# Substitutions in a nanobody against a Bacillaceae glutaredoxin family protein

Target, a glutaredoxin family protein from Bacillaceae: MNKKKLVMYSKDQCHLCKKAKEAVQPLLEEFDLIFEEIDIYQDDELIERYSLMIPVVEYEGEMLLYGQVTKDSLRKRLLKQMPID

Starting nanobody: DVQLVESGGGLVQAGGSLRLSCAASGFTFSKYIMYWGRQAPGKGREWVSGIDPGGDNIAYASSVKGRFTISRDNAKNTLYLQMNNLKPEDTALYYCVKLDIYDDSDTGPLERFRYWGQGTQVTVSS

Co-folded model of the target and the binder:
């Protein structure tokens, strides 16, 4: 199976983004995810959509959390996205 | 019910200034992201500038950066847009917008919803 992707929209010099990245790291292994960080200031549409909310964490194109992102809060949201097999 | 009432528009010569206001009611203003949008005749709506609940995080569209200043007064439930060095291409109906991020707990991802005011007309003559 191809790994699913966790996307974080962020910018340089962002303290909350640094904290969110640290919170994400242990979940990548737990959920077998690829992590992609996108700098929003490269695109006016990204600025419009995300700039007032960064960091924004998306899974499968859906916004899970924004602003204050912790390991526990993100883990809870990821678990709700997982099918029960 | 959410109400957003814009004012301060008018006719101004190029190079001039206007200050728009948006009076908000029906919600706790200080808890929400707010922004200004605009719509020029015959064109789609364009995002102009936004501001987070505390006023600390601010963003501008590239076309207005350096000329426009967004601010908010949470004690007065009012959003502002100071527009300087106005150009004819700034001619538009300007809207105040409340961004609501809905957390449908226990079911899935966060959803975005926008509440729009009726707008105030800004006309910039050459």
């Amino acid at each position: 199976m191809n790994k699913k992707k966790l996307v974080m929209y962020s910018k340089d010099q962002c303290h909350l983004c640094k904290k969110a990245k640290e919170a994400v790291q242990p979940l990548l292994e737990e959920f077998d995810l690829i992590f992609e960080e996108i700098d929003i200031y490269q695109d006016d549409e990204l600025i419009e959509r995300y700039s007032l909310m960064i960091p924004v964490v998306e899974y499968e194109g859906e916004m899970l959390l924004y602003g204050q992102v912790t390991k526990d809060s993100l883990r809870k949201r990821l678990l709700k996205q997982m099918p029960i097999d | 019910d959410v109400q957003l009432v814009e004012s301060g528009g008018g006719l101004v010569q190029a190079g001039g200034s206007l200050r728009l206001s948006c009076a908000a009611s029906g919600f706790t203003f200080s808890k929400y992201i707010m922004y200004w949008g605009r719509q020029a005749p015959g064109k789609g709506r364009e995002w102009v500038s936004g501001i987070d609940p505390g006023g600390d995080n601010i963003a501008y569209a590239s076309s207005v950066k350096g000329r426009f200043t967004i601010s908010r007064d949470n004690a007065k439930n009012t959003l502002y847009l100071q527009m300087n060095n106005l150009k004819p291409e700034d001619t538009a109906l300007y809207y105040c917008v409340k961004l609501d991020i809905y957390d449908d707990s226990d079911t899935g991802p966060l959803e975005r919803f926008r509440y729009w005011g009726q707008g105030t007309q800004v006309t910039v003559s050459s």

Each chain is numbered sequentially, without an antibody numbering scheme. The site on the target comprised helical residues (D44, I47–R49, K76, R77, K80, Q81), a loop (S51–M53) and a strand (E62–Y66).

At the start, the nanobody's CDR3 met that strand, where L110 hydrogen-bonded backbone to backbone with target M63 and packed along M63–Y66. Binder I101 lay against target M53 and Y66, and binder I33 against target L52. From the framework, W47 covered target I47 and E48.

All structures and effects on binding here are computed predictions, not measurements. Each trial was compared with the parent sequence, the best design up to that point.

## 1. L99Y

On a first pass, L99Y was predicted to hurt binding. This CDR3 leucine had only grazed target M53, and the variant could not be placed confidently. Perhaps there was no room for an aromatic ring.

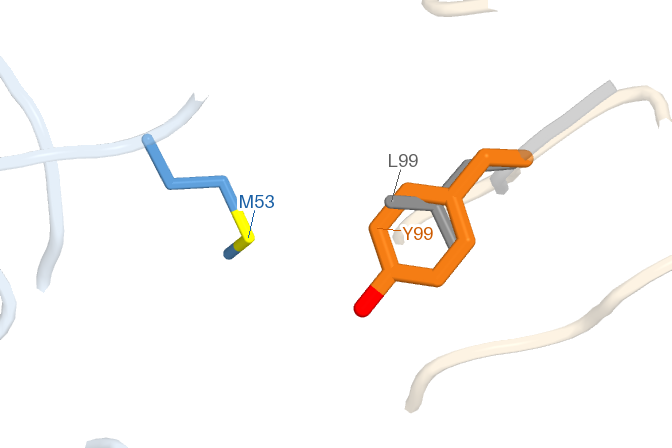
L99Y near target M53, with the old side chain gray, the new one orange and target residues blue. Only one of the repeated predictions is pictured each time, with dashes for its possible hydrogen bonds; the text counts only contacts that most of the models share.

## 2. R112W

The predicted effect of R112W was weaker binding. The CDR3 arginine had packed against target R49 and M63 and hydrogen-bonded to the R49 backbone, at the price of bringing two positive charges together. Tryptophan removed that charge but gave no reliable pose, possibly because of its rigid bulk.

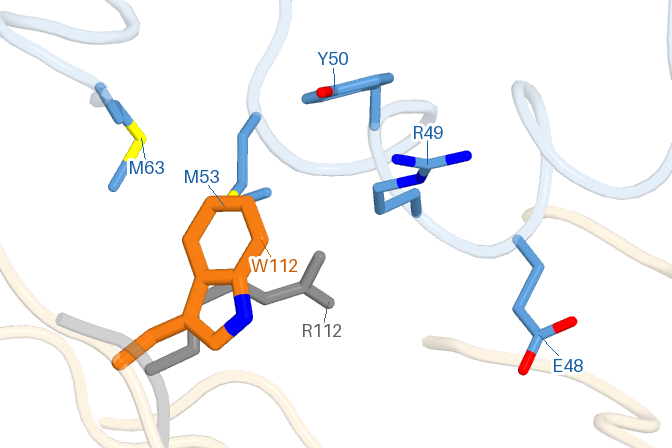
R112W with target E48, R49, Y50, M53 and M63.

## 3. R112L

The R112L variant was computed to bind far more strongly and became the parent sequence. Leucine gave up the hydrogen bond but kept the packing on target M63. Elsewhere, binder D106 gained a backbone hydrogen bond to target R77, and binder T107 reached target K76 and K80. A compact hydrophobic side chain probably suited the methionine while relieving repulsion from target R49.

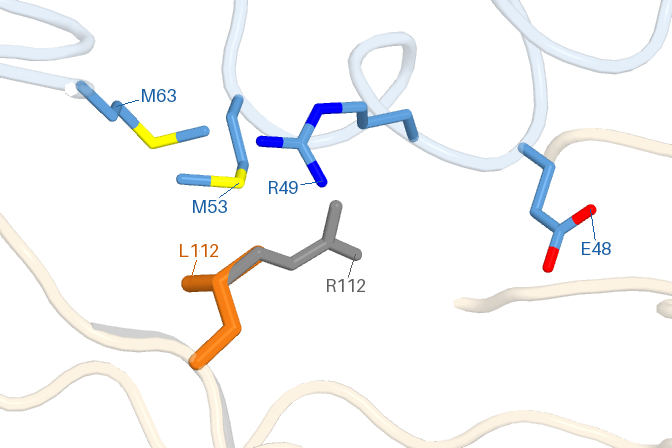
R112L with target E48, R49, M53 and M63.

## 4. I51W

I51W looked very damaging to predicted binding. The CDR2 isoleucine had scarcely touched target L52, and no dependable pose emerged with tryptophan. This position usually faces into the nanobody, so the ring may have disturbed the loop's support.

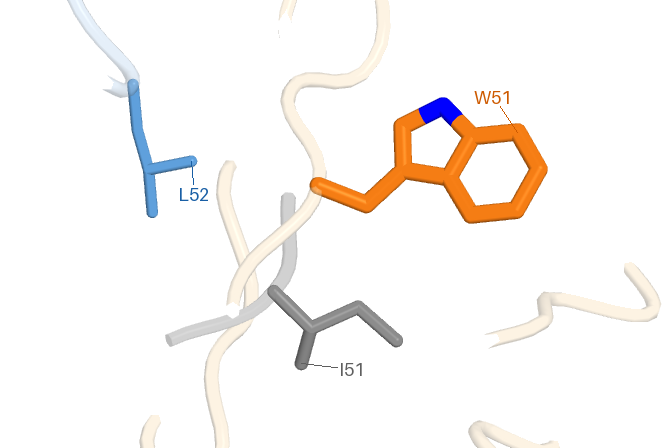
I51W near target L52.

## 5. G50E and I101F

With G50E and I101F together, binding was expected to become much weaker. G50 in CDR2 had brushed target L52, while I101 had packed on target M53 and Y66. The variant's position was uncertain. A charge beside leucine or crowding from the ring could have been responsible, but the two were not separated.

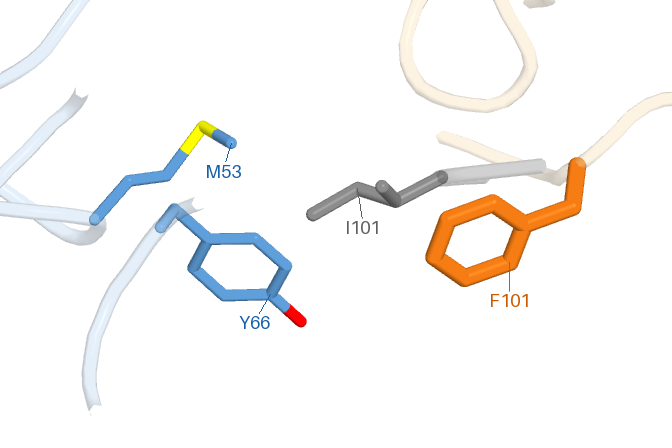
I101F with target M53 and Y66, the variant laid onto the parent's pose.

## 6. D106T

The D106T variant was predicted to bind far less strongly than the parent sequence. This CDR3 aspartate had hydrogen-bonded to target R77 through its backbone, and threonine left the complex without a convincing pose. Losing a negative charge near the basic helix may have mattered, as may threonine's branching.

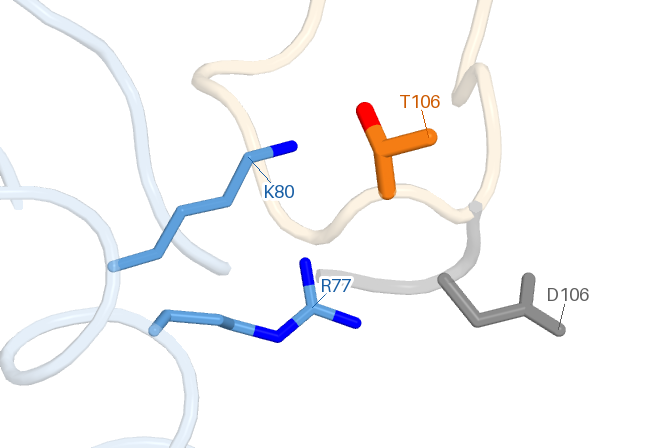
D106T with target R77 and K80, the variant laid onto the parent's pose.

## 7. D52N and R114Y

D52N with R114Y seemed to help predicted binding, and both were carried forward. Binder residue 52 in CDR2 barely reached target L52 before or after, and residue 114 in CDR3 made no lasting contact in either form. The contacts did not explain the gain.

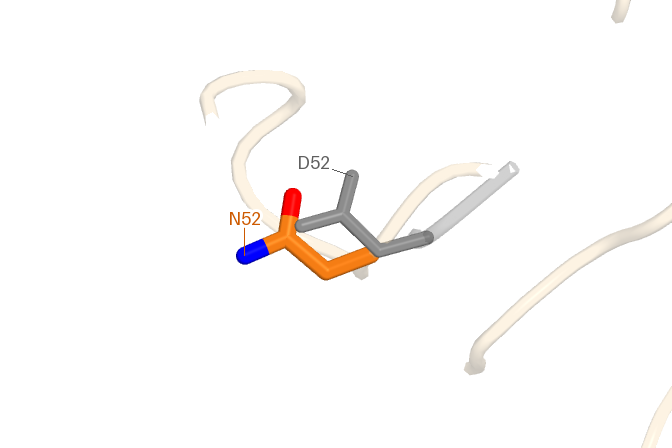
D52N, with no target residue close enough to be drawn.

## 8. D106S

The modelled effect of D106S was weaker binding, though less severely than with threonine. Serine kept the backbone hydrogen bond to target R77, so that bond alone was apparently insufficient. Both results fitted a preference for negative charge here.

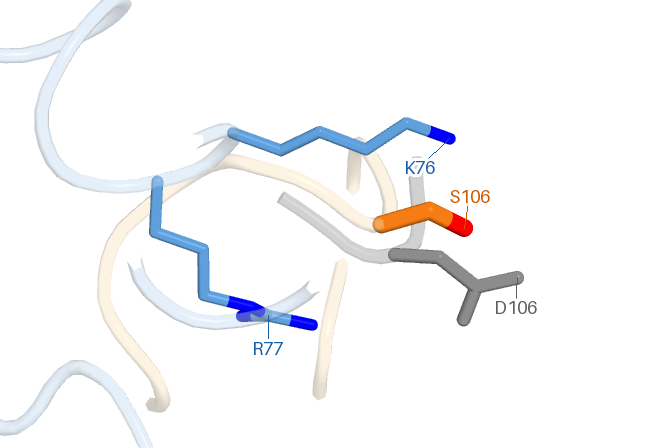
D106S with target K76 and R77.

## 9. P109T

The P109T variant was computed to bind more strongly and became the parent sequence. Like proline, threonine packed on target E62, but the surrounding CDR3 contacts changed. The backbones of binder S105, T107 and G108 gained hydrogen bonds to target K80, Q81 and R77, respectively.

Three contacts disappeared: binder S62 with target D44, binder D106 with target R77, and binder T107 packing on target K76. Removing proline's constraint may have let the loop settle better against the helix.

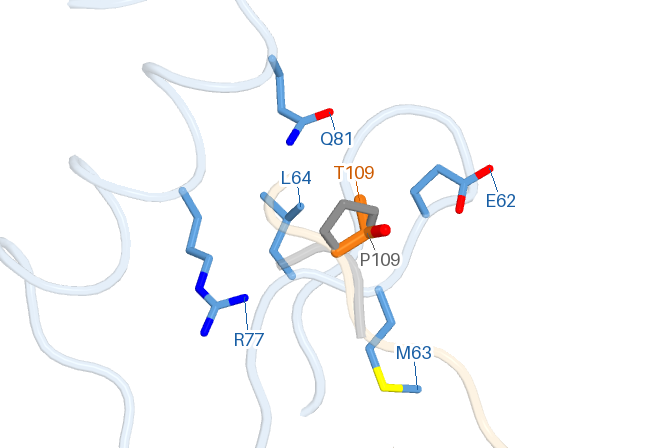
P109T with target E62, M63, L64, R77 and Q81.

## 10. I58T

I58T appeared neutral for predicted binding, so the parent sequence stayed. Both side chains at this CDR2 position only skimmed target L52, leaving little to gain or lose.

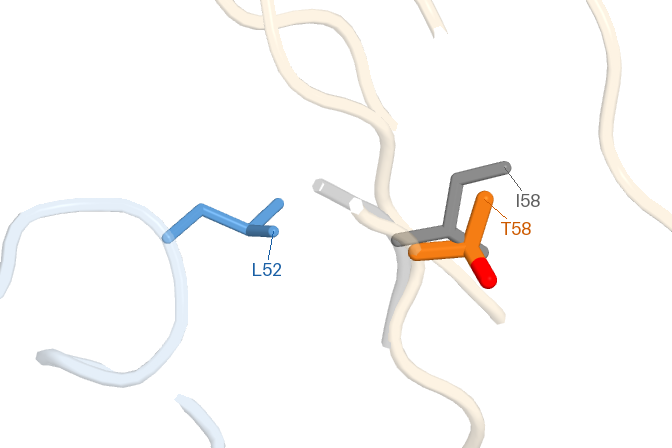
I58T near target L52.

## 11. T107V

After T107V, binding was expected to be about the same, and the substitution was not kept. Valine preserved the backbone hydrogen bond to target Q81, although binder G108 lost its bond to target R77. The threonine hydroxyl seemed dispensable.

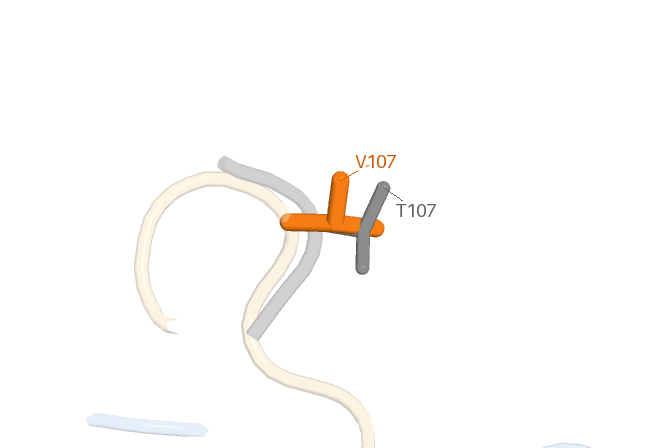
T107V, with no target residue close enough to be drawn.

## 12. G50F and L112S

The variant carrying G50F and L112S was predicted to bind far less strongly. Binder G50 had sat at the edge of target L52, and L112 by then packed on target M53 and M63. No pose was trustworthy. Phenylalanine may have crowded the interface, or serine may have left the methionines uncovered.

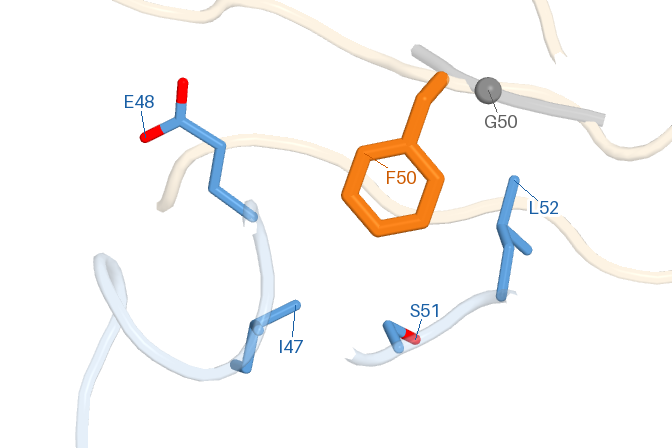
G50F with target I47, E48, S51 and L52.

## 13. Y35H, I58T and G108L

Together, Y35H, I58T and G108L improved predicted binding, and all three were carried forward. In CDR1, Y35 had packed on target L52, whereas histidine only grazed L52 and E48. Binder residue 58 remained marginal. L108 kept glycine's backbone hydrogen bond to target R77 and added packing on K76, R77 and K80, whose long aliphatic stems can accommodate a leucine.

Binder S62 regained hydrogen bonding to target D44 and binder L112 reached target R49, while binder S105 lost its bond to target K80. The packing at 108 was a plausible contributor, but it was never tested alone.

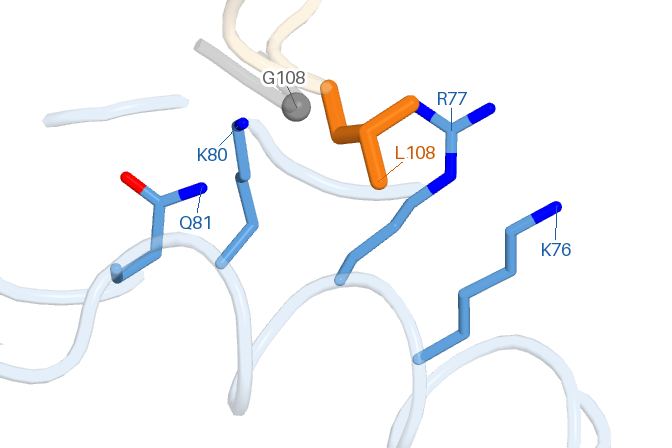
G108L with target K76, R77, K80 and Q81.

## 14. T107S, T109D and L112G

The computed effect of T107S, T109D and L112G was much weaker binding. The original residues had bonded to target Q81, packed on E62, and packed on R49, M53 and M63, respectively. The variant had no well-defined pose. Aspartate might have repelled target E62, and glycine offered no side chain for packing, but neither could be singled out.

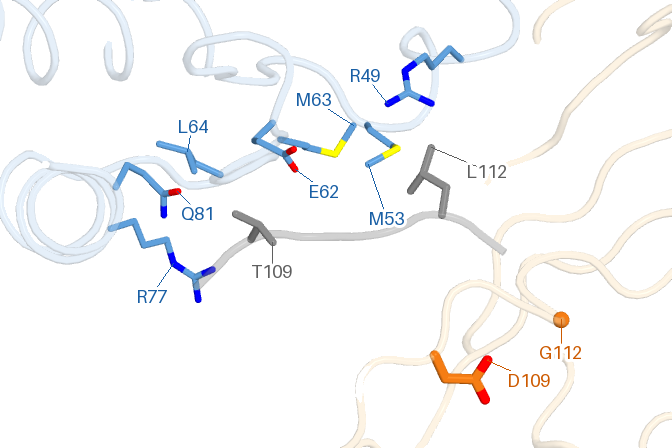
L112G and T109D with target R49, M53, E62, M63, L64, R77 and Q81, the variant laid onto the parent's pose.

## 15. N57M, D103E and D106E

The N57M, D103E and D106E variant was modelled as binding about as strongly as the parent sequence, which was retained. In CDR2, methionine exchanged asparagine's packing on target L52 for glancing contact with S51 and L52. In CDR3, E103 maintained the salt bridge to target R77, and residue 106 still barely met target K80. Binder T109 lost its packing on target E62. Conserving both negative charges may have made the combination tolerable.

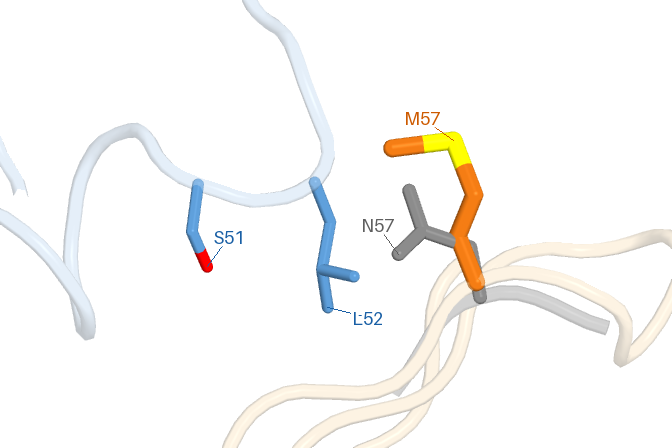
N57M with target S51 and L52.

## 16. N57T, A59G and D103G

N57T, A59G and D103G together were predicted to hurt binding. Both CDR2 positions went from packing on target L52 to hardly touching it, and G103 lost the salt bridge to target R77. Backbone hydrogen bonds from binder S62 to target D44 and binder L108 to target R77 also vanished. Any of these losses could have contributed.

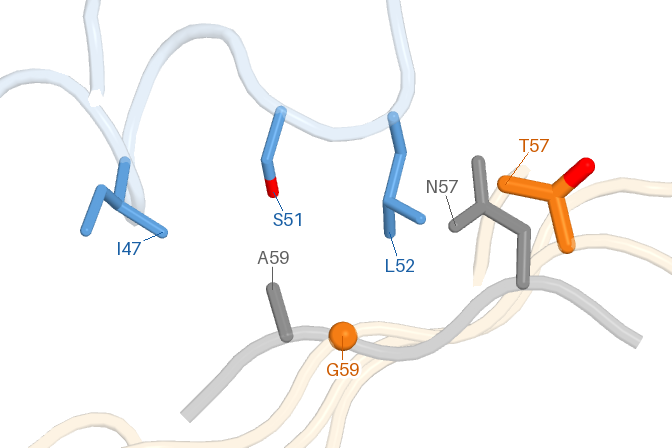
A59G and N57T with target I47, S51 and L52.

## The final design

The best design came from trial 13 and carried Y35H, D52N, I58T, G108L, P109T, R112L and R114Y. Its interface was modelled confidently, and it was predicted to bind far better than the starting nanobody.

Final sequence: DVQLVESGGGLVQAGGSLRLSCAASGFTFSKYIMHWGRQAPGKGREWVSGINPGGDNTAYASSVKGRFTISRDNAKNTLYLQMNNLKPEDTALYYCVKLDIYDDSDTLTLELFYYWGQGTQVTVSS

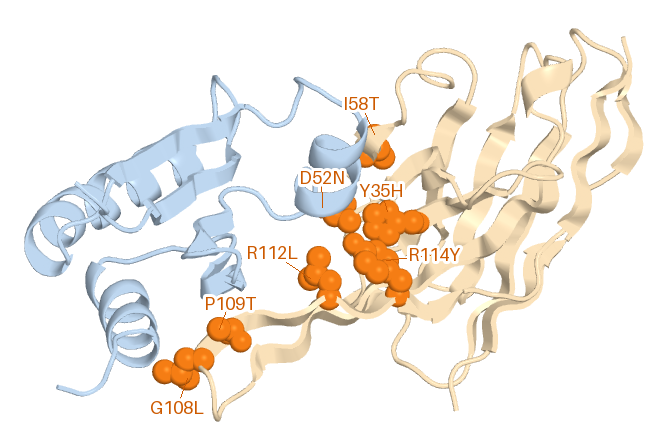
The final complex, with the target pale blue, the binder pale orange and side chains that differ from the start as orange spheres.

## What this target wants from a binder

The predictions favored a hydrophobic CDR3 over the target's strand and methionines. Binder L110 paired with target M63, and binder I101 covered target M53 and Y66, though neither was varied alone. The clearest preference was at binder 112, where leucine beat both arginine and tryptophan.

Beside the basic helix, the favored designs had acidic residues at binder 103 and 106, with 103 bridging to target R77. Threonine beat proline at binder 109, position 107 accepted valine, and leucine at 108 belonged to a favorable combination. On the other side, binder I33, N57 and A59 packed on target L52, while framework W47 covered target I47 and E48 and framework S62 bonded to target D44.

The predictions argued against large aromatics at binder 51, 99 and 112, and against serine or threonine at 106. Less certainly, since these came only in combinations, they disfavored replacing binder G50, shrinking L112 or removing the charge at 103.